Recognition of a histidine phosphatase family protein by a minibinder

The target was a histidine phosphatase family protein from Actinomycetes, possibly one domain of a larger chain. Its site combined a polar pocket with neighboring helices, hydrophobic loop residues and the C-terminal tail.

Target sequence: MKLYLARHAESLANVEHVIASGIPGPALSELGRQQAESLADRLENADIAAIYHSRMLRTQQTAAPLSERLGLEMVELDGLHEVQLGDLAERSDTEAYDLLDKIAEEWNLDERLEIARPGGETGADVVRRMTGHFDEIRQRHTGKDAAVLAVAHGLCLRTSAQRWADGVSMEFAFRNLLPNASVIEIDVPDDPAERPVIRDWAGLDPTTAPKDEGGVL

Starting binder, 90 residues: HHSSDSEGSGSSDSSSKLRKLSKKFSSGNSHVQRLLAELEEAYKELELNGEASQRNFNKAFKDVQSQAHNEEEKEELKELYKFFLRKFRF

Backbone model:
Amino acid sequence: MKLYLARHAESLANVEHVIASGIPGPALSELGRQQAESLADRLENADIAAIYHSRMLRTQQTAAPLSERLGLEMVELDGLHEVQLGDLAERSDTEAYDLLDKIAEEWNLDERLEIARPGGETGADVVRRMTGHFDEIRQRHTGKDAAVLAVAHGLCLRTSAQRWADGVSMEFAFRNLLPNASVIEIDVPDDPAERPVIRDWAGLDPTTAPKDEGGVL
Amino acid sequence: HHSSDSEGSGSSDSSSKLRKLSKKFSSGNSHVQRLLAELEEAYKELELNGEASQRNFNKAFKDVQSQAHNEEEKEELKELYKFFLRKFRF
């Protein structure tokens, strides 16, 4: 089967640079609503048979246009929510973003998955809940000639997708951000002993793209 | 410019930072003015179209960065890059 992992469309918190890790969280902006329609335009002919989203409103709103066009009910998965960043929640200042970048680097480049922000979850917690849901989706759709959409969040996807599937390095996933409503495309073999393979990362082919495309710094 | 320091939406803040940078780097230099205009256009495209435009934004930013005269300017540009990309981190 094919698995499409999408980052939600632009939210009101994205517009204001607020670290919005609360549930249900903010709604989509007007541009976010347009991006959700564009995502549906891109996927309406992709043989989507199931649509998943997180507990956060912005993921439901991102998936909703495609759900309506295909007549598919959406399924909420409890553990697809964004990384819980504890003491950084609801901040919008430069120091908060520097600390966010630091812990993301420690998880993904230094492999220190055991650390967390005060009051937040560890990188290991994020990987466990996200890959647990990816495995659940795989098991439900194995042997079916269909595709699946799951809408989640930027940091949780960039922490988990490359640990679940082959084709993308830790450095590539850390340095190549996910624009709003962008999609990670994964080939998922029917044989459960075979590893999934990432084929496209937000429009980038990971076999040919330079690994420093997001790394001007 | 009393109102220029108020915190607005992320797009408003990005535009304000870009305008301040434009004044600092582009005074009397039409080449730098063109590069900054290209960067602003690339950022608007990145906001609208996401995936296809990240390469263009990075290219335009590197072109502006090459115009830095000293380490202070290089550091300011690095912080600006991080600021432009905040909404794609989370």
């Amino acid at each position: 089967m094919k698995l499409y992992l999408a980052r939600h469309a632009e939210s009101l918190a994205n517009v204001e640079h607020v670290i919005a890790s609360g549930i249900p969280g903010p709604a989509l902006s007007e541009l976010g609503r347009q991006q959700a329609e564009s995502l549906a335009d891109r996927l309406e002919n992709a043989d989507i048979a199931a649509i998943y989203h997180s507990r956060m409103l912005r993921t439901q709103q991102t998936a909703a246009p495609l759900s309506e066009r295909l007549g598919l009910e959406m399924v909420e998965l409890d553990g697809l929510h964004e990384v819980q960043l504890g003491d950084l929640a609801e901040r919008s200042d430069t120091e908060a973003y520097d600390l966010l970048d630091k812990i993301a680097e420690e998880w993904n480049l230094d492999e220190r998955l055991e650390i967390a922000r005060p009051g937040g979850e560890t990188g290991a917690d994020v990987v466990r809940r996200m890959t647990g849901h990816f495995d659940e989706i795989r098991q439900r759709h194995t042997g079916k000639d269909a595709a699946v959409l799951a809408v989640a969040h930027g940091l949780c996807l960039r922490t988990s997708a490359q640990r679940w599937a082959d084709g993308v390095s830790m450095e590539f996933a850390f340095r190549n951000l996910l624009p709003n409503a962008s999609v990670i495309e994964i080939d998922v073999p029917d044989d459960p002993a075979e590893r999934p393979v990432i084929r496209d990362w937000a429009g980038l082919d990971p076999t040919t793209a330079p690994k420093d495309e997001g790394g001007v710094l | 410019h009393h109102s220029s320091d108020s915190e607005g939406s992320g797009s408003s803040d990005s535009s304000s930072k870009l305008r301040k940078l434009s004044k600092k780097f582009s005074s009397g230099n039409s080449h730098v003015q063109r590069l900054l205009a290209e960067l602003e256009e690339a950022y608007k495209e990145l906001e609208l179209n996401g995936e296809a435009s990240q390469r263009n934004f990075n290219k335009a930013f590197k072109d502006v960065q090459s115009q830095a005269h000293n380490e202070e300017e290089k550091e300011e540009l690095k912080e600006l890059y991080k600021f432009f990309l905040r909404k794609f981190r989370f």

The binder's fourth helix led its C-terminus into the pocket, near target R7 and E82, while its middle lay against target R42 and the tail. All structures and binding effects were computed, and none was tested experimentally.

The first trial was F90T. The binder's terminal phenylalanine had packed against target I19, E82, L85, L100 and L155, its backbone hydrogen bonding to R7 and N14. The replacement was predicted to be an improvement and was kept. Threonine retained only E82 among these partners but formed a backbone hydrogen bond with target G154. A small polar residue probably sat more comfortably in this partly charged pocket.

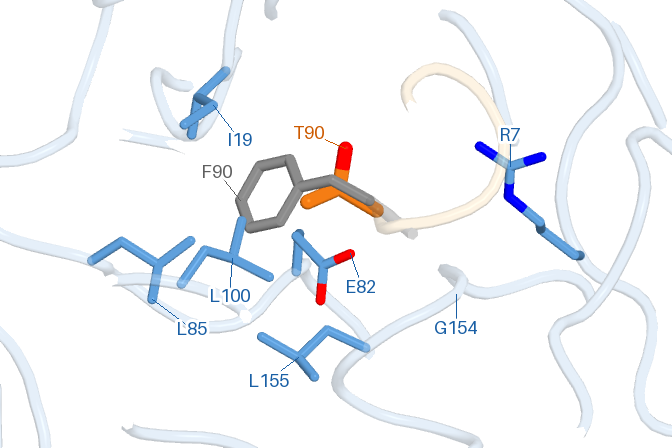
F90T near target R7, E82, G154 and L155, with the old side chain gray, the new one orange and target residues blue. Here and below, any dashes link polar atoms that lie close in one sampled model; only those that persist from model to model count as bonds in the text.

Next came K87P, at a fourth-helix lysine that formed a salt bridge with target E10 and touched N14. Predicted binding weakened relative to the best design so far, and lysine stayed. Proline added contact with target H17, but it left E10 without a positive partner, the likely cost.

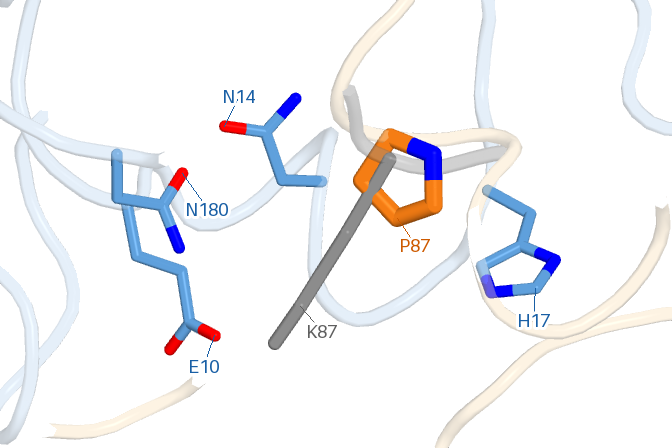
K87P with target E10, N14 and H17.

In L85F/R86M, the binder's leucine had rested on target L177, while the arginine lay against H17 and Y97 and hydrogen bonded to T94 and the S92 backbone. Swapping in the pair was expected to leave a weaker binder, so it was dropped. Both residues kept the packing, but methionine could not supply arginine's hydrogen bonds. That loss was a plausible cause, although the phenylalanine may have contributed.

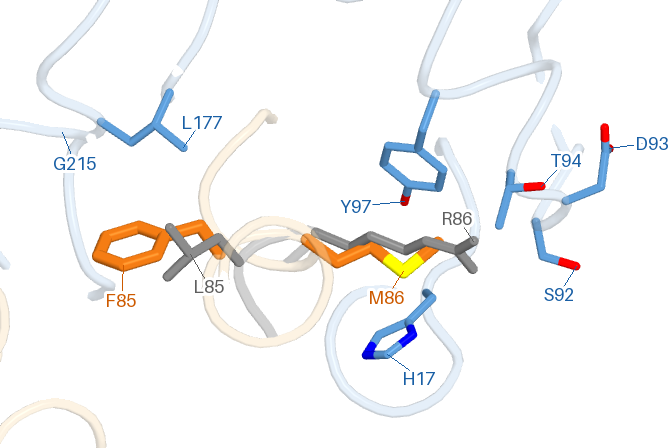
L85F/R86M with target H17, S92, T94, Y97 and L177.

E47R/L48V/K87P combined the proline with two second-helix replacements. Binder E47 had sat near the like charge of target E10, L48 had touched L31, and K87 still paired with E10. Taken together, they appeared to favor binding in the model, and all were kept. R47 now formed the salt bridge with E10, and V48 added a backbone hydrogen bond to target Q35. Arginine probably relieved a repulsion and took over the lysine's role, making proline affordable, though its effect was not separated from valine's.

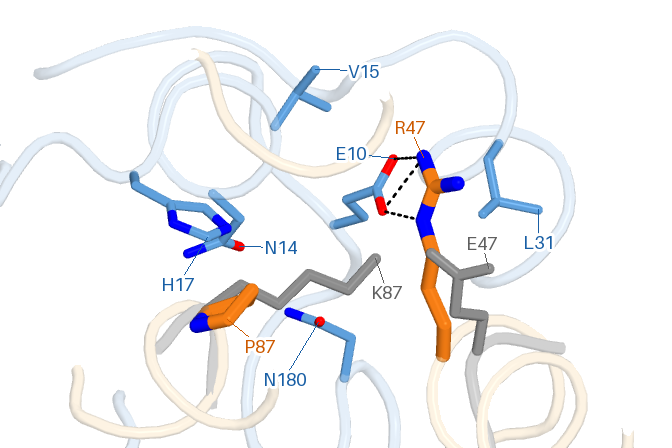
E47R and K87P with target E10, N14, H17 and L31.

Q65L altered a third-helix residue with no lasting target contact. It was predicted to be a wash and was not adopted. Leucine found no partner either, and new contacts from other binder residues to target V216 and L217 brought no evident benefit.

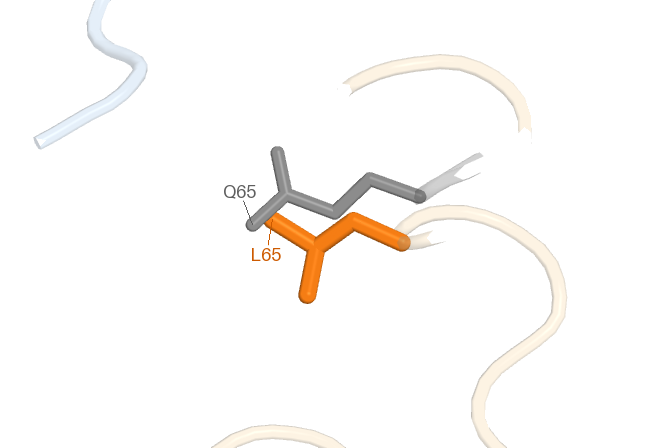
Q65L, with no target residue near enough to draw.

In L46Q/Y81F/R86I, binder L46 had touched target P179, Y81 had touched V216, and R86 still reached S92 and T94. Predicted binding fell far below that of the best design so far, and the set was discarded. All three positions kept their packing, but isoleucine made neither of arginine's hydrogen bonds, and binder V48 lost its contacts. Suspicion again fell on position 86, without proof.

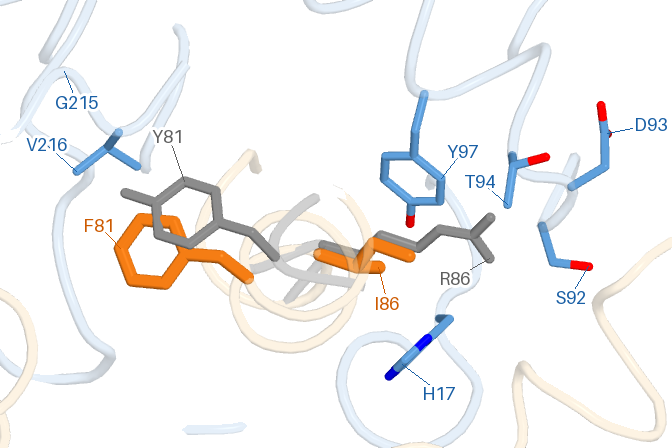
Y81F and R86I with target H17, S92, T94, Y97 and V216.

L85H revisited the binder leucine on target L177. Swapping it in was expected to leave an about equally good binder, and leucine stayed. Histidine still met L177, while the binder shifted and traded contacts elsewhere, suggesting that this position tolerated some polarity.

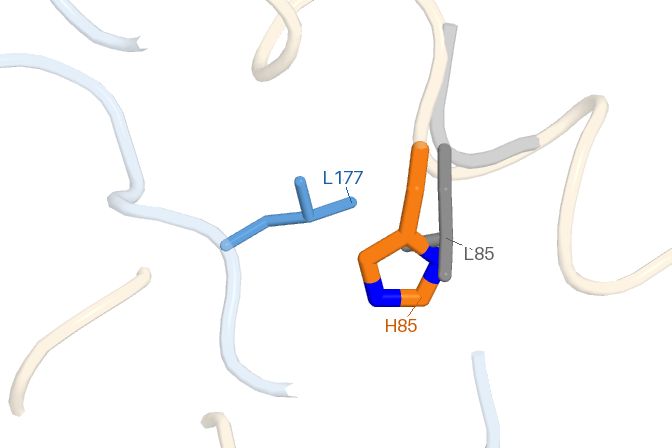
L85H beside target L177.

V48N/A52F/Y81A changed a valine on target L31 and Q35, a loop alanine grazing P179 and A202, and the tyrosine on V216. The set appeared neutral for predicted binding and was not kept. Asparagine lost its contacts, phenylalanine barely reached the target, and alanine still touched V216. New contacts from binder R55 and F57 may have offset the losses.

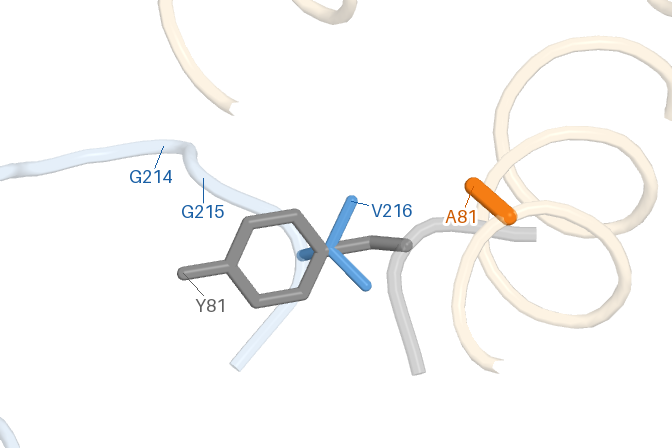
Y81A with target G214, G215 and V216.

S14A replaced a first-helix serine that only brushed target H17. The prediction was another wash, and serine stayed. Alanine made no steady contact, so there had probably been little to lose.

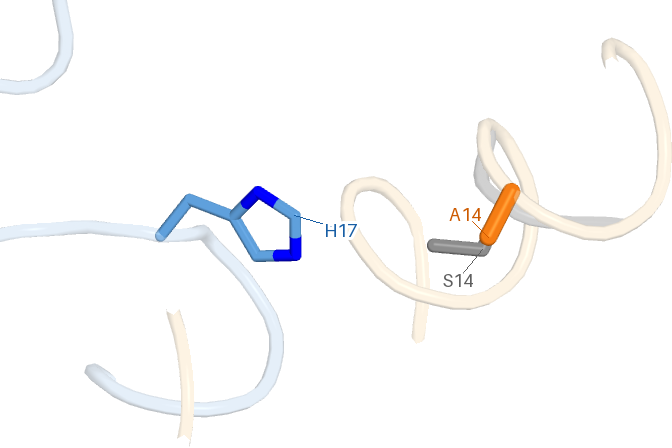
S14A near target H17.

In S53P/N58M/R86I, binder S53 had touched target L204, N58 had skimmed G214 and G215, and R86 held its usual hydrogen bonds. Predicted binding was far weaker than for the best design so far, and none was retained. Proline left L204, methionine barely met the tail, and isoleucine again lost S92 and T94. Every set that removed R86 had now fared worse, which suggested that packing on H17 and Y97 was insufficient without its long, polar reach.

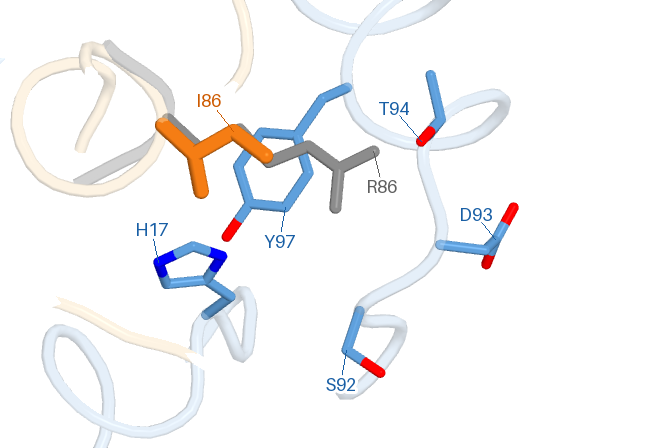
R86I with target H17, S92, T94 and Y97.

Q65L/R89M paired the noncontacting glutamine with a binder arginine that lay across target Y97, L100 and D101 and formed a salt bridge with D101. Swapping in both was expected to give a stronger binder, and both were kept. Methionine preserved the packing and a backbone hydrogen bond to target R158, despite losing the salt bridge. Since Q65L alone had been neutral, R89M probably supplied the gain. An uncharged chain may have better suited the greasy surface of Y97 and L100, close to positive R158.

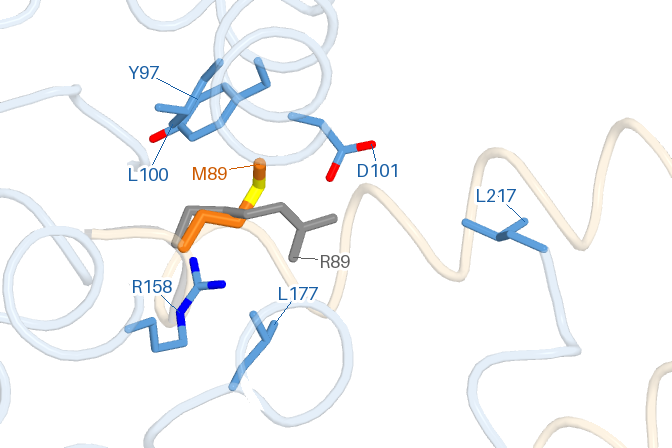
R89M with target Y97, L100, D101 and R158.

F88M changed the binder ring resting on target L177 and P179. Taken on its own, it appeared to disfavor binding in the model and was rejected. Methionine touched the same residues, but binder L46 and V48 lost their contacts. A flat, rigid ring probably fitted this hydrophobic patch better than a flexible chain.

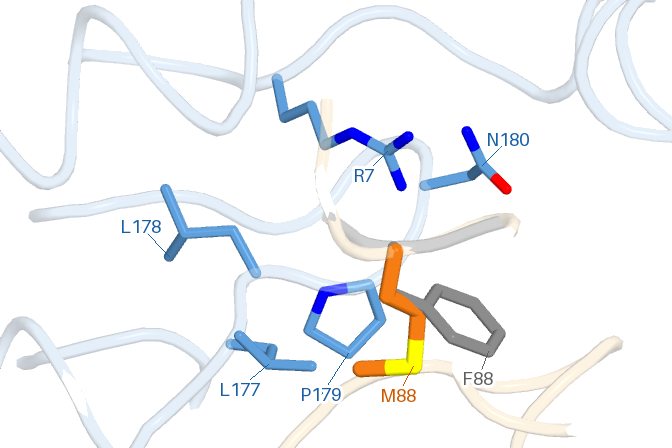
F88M with target L177, L178 and P179.

D13E/K62R involved a binder aspartate without steady contacts and a third-helix lysine on target V216. The pair was predicted to be a wash and was set aside. Glutamate gained no partner, and arginine only grazed target D212 and G215.

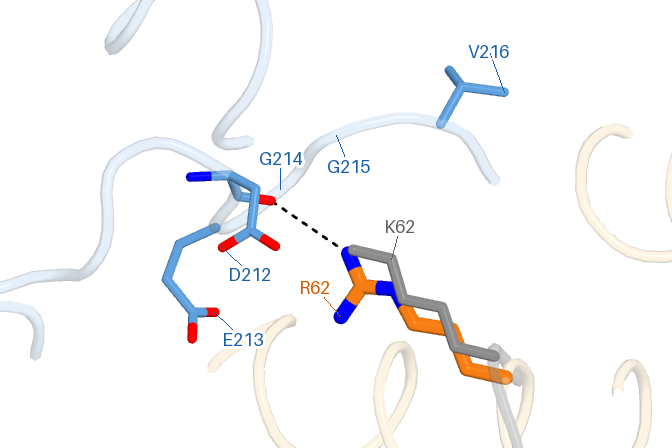
K62R with target D212, G215 and V216.

In G10Y/K17L/N58K, binder G10 had skimmed target V15 through H17, K17 had no steady partner, and N58 barely met the tail. Predicted binding was about unchanged from the best design so far, which stood. Tyrosine and leucine made no lasting contacts. K58 hydrogen bonded to the backbone of target D212, but binder S11 lost its backbone bond to V15, perhaps canceling any gain.

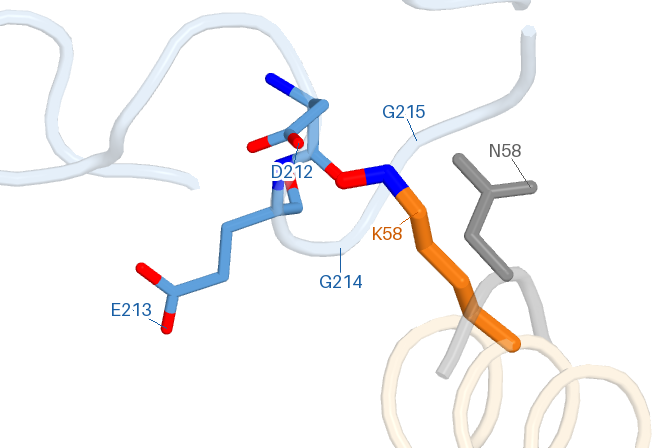
N58K with target D212, E213 and G214.

F25L/S53K/K62R changed a first-helix phenylalanine without steady target contact, the serine on target L204 and the lysine on V216. Swapping in all three was expected to give a stronger binder, and they were kept. L25 and K53 made no lasting contacts, whereas R62 now formed a salt bridge with target D212 and a hydrogen bond to the G214 backbone. This plausibly secured the tail. K62R had not helped alongside D13E, however, so its new partners may have positioned it or contributed independently.

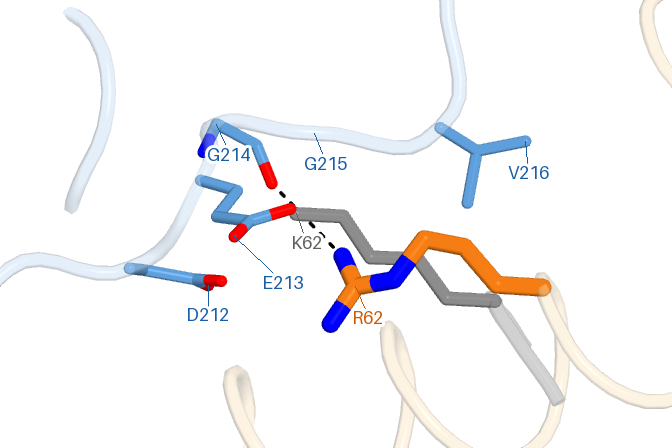
K62R with target D212, G214 and V216.

In E51D/F61Y, the binder's loop glutamate had formed a salt bridge with target R42 and a hydrogen bond to the V183 backbone, while F61 rested on V216. The pair appeared to disfavor binding in the model and was dropped. Aspartate barely reached R42, probably because it was one carbon shorter, and tyrosine lost V216. Either loss could have explained the result.

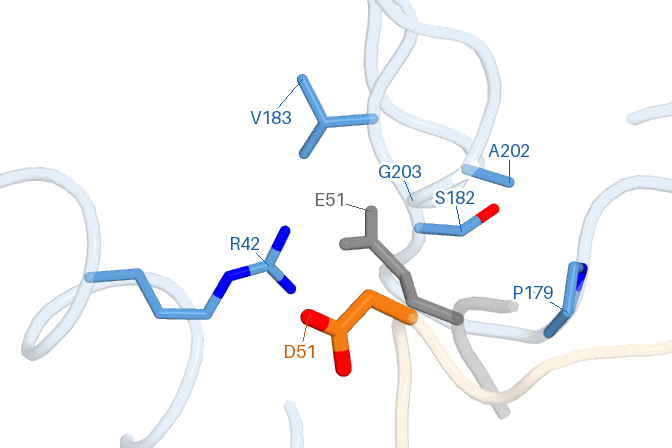
E51D with target R42, S182, V183 and A202.

The best design overall carried F25L/E47R/L48V/S53K/K62R/Q65L/K87P/R89M/F90T. It was predicted to bind far better than the starting design, with a confidently modeled interface.

Final sequence: HHSSDSEGSGSSDSSSKLRKLSKKLSSGNSHVQRLLAELEEAYKELRVNGEAKQRNFNKAFRDVLSQAHNEEEKEELKELYKFFLRPFMT

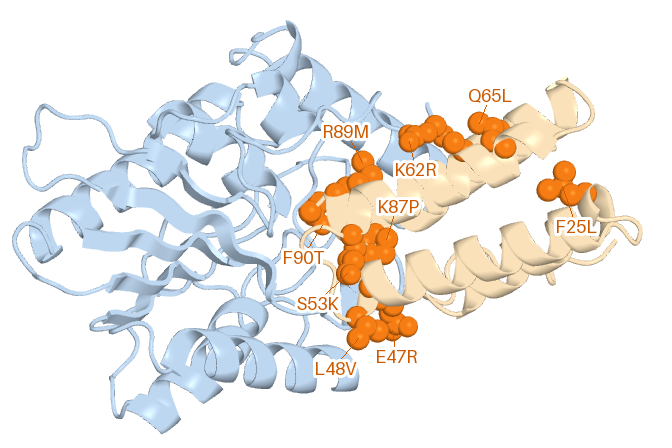
The final complex, with the target pale blue, the binder pale orange and side chains that differ from the start as orange spheres.

The predictions favored an interface carried by the binder's last five residues: arginine at 86 to reach target S92 and T94, an aromatic ring at 88 on L177 and P179, an uncharged methionine at 89 against Y97 and L100, and a small threonine at 90 in the pocket. Proline at 87 was favored only in a design where R47 supplied a positive partner for target E10. Further support appeared to come from a full-length glutamate at 51 for target R42 and, less certainly, from F61 and R62 along the tail. Binder positions 14, 81 and 85 seemed more forgiving. The models argued against leaving target E10 unpaired, making binder position 86 hydrophobic, removing the ring at 88, or shortening E51 while adding a hydroxyl at 61.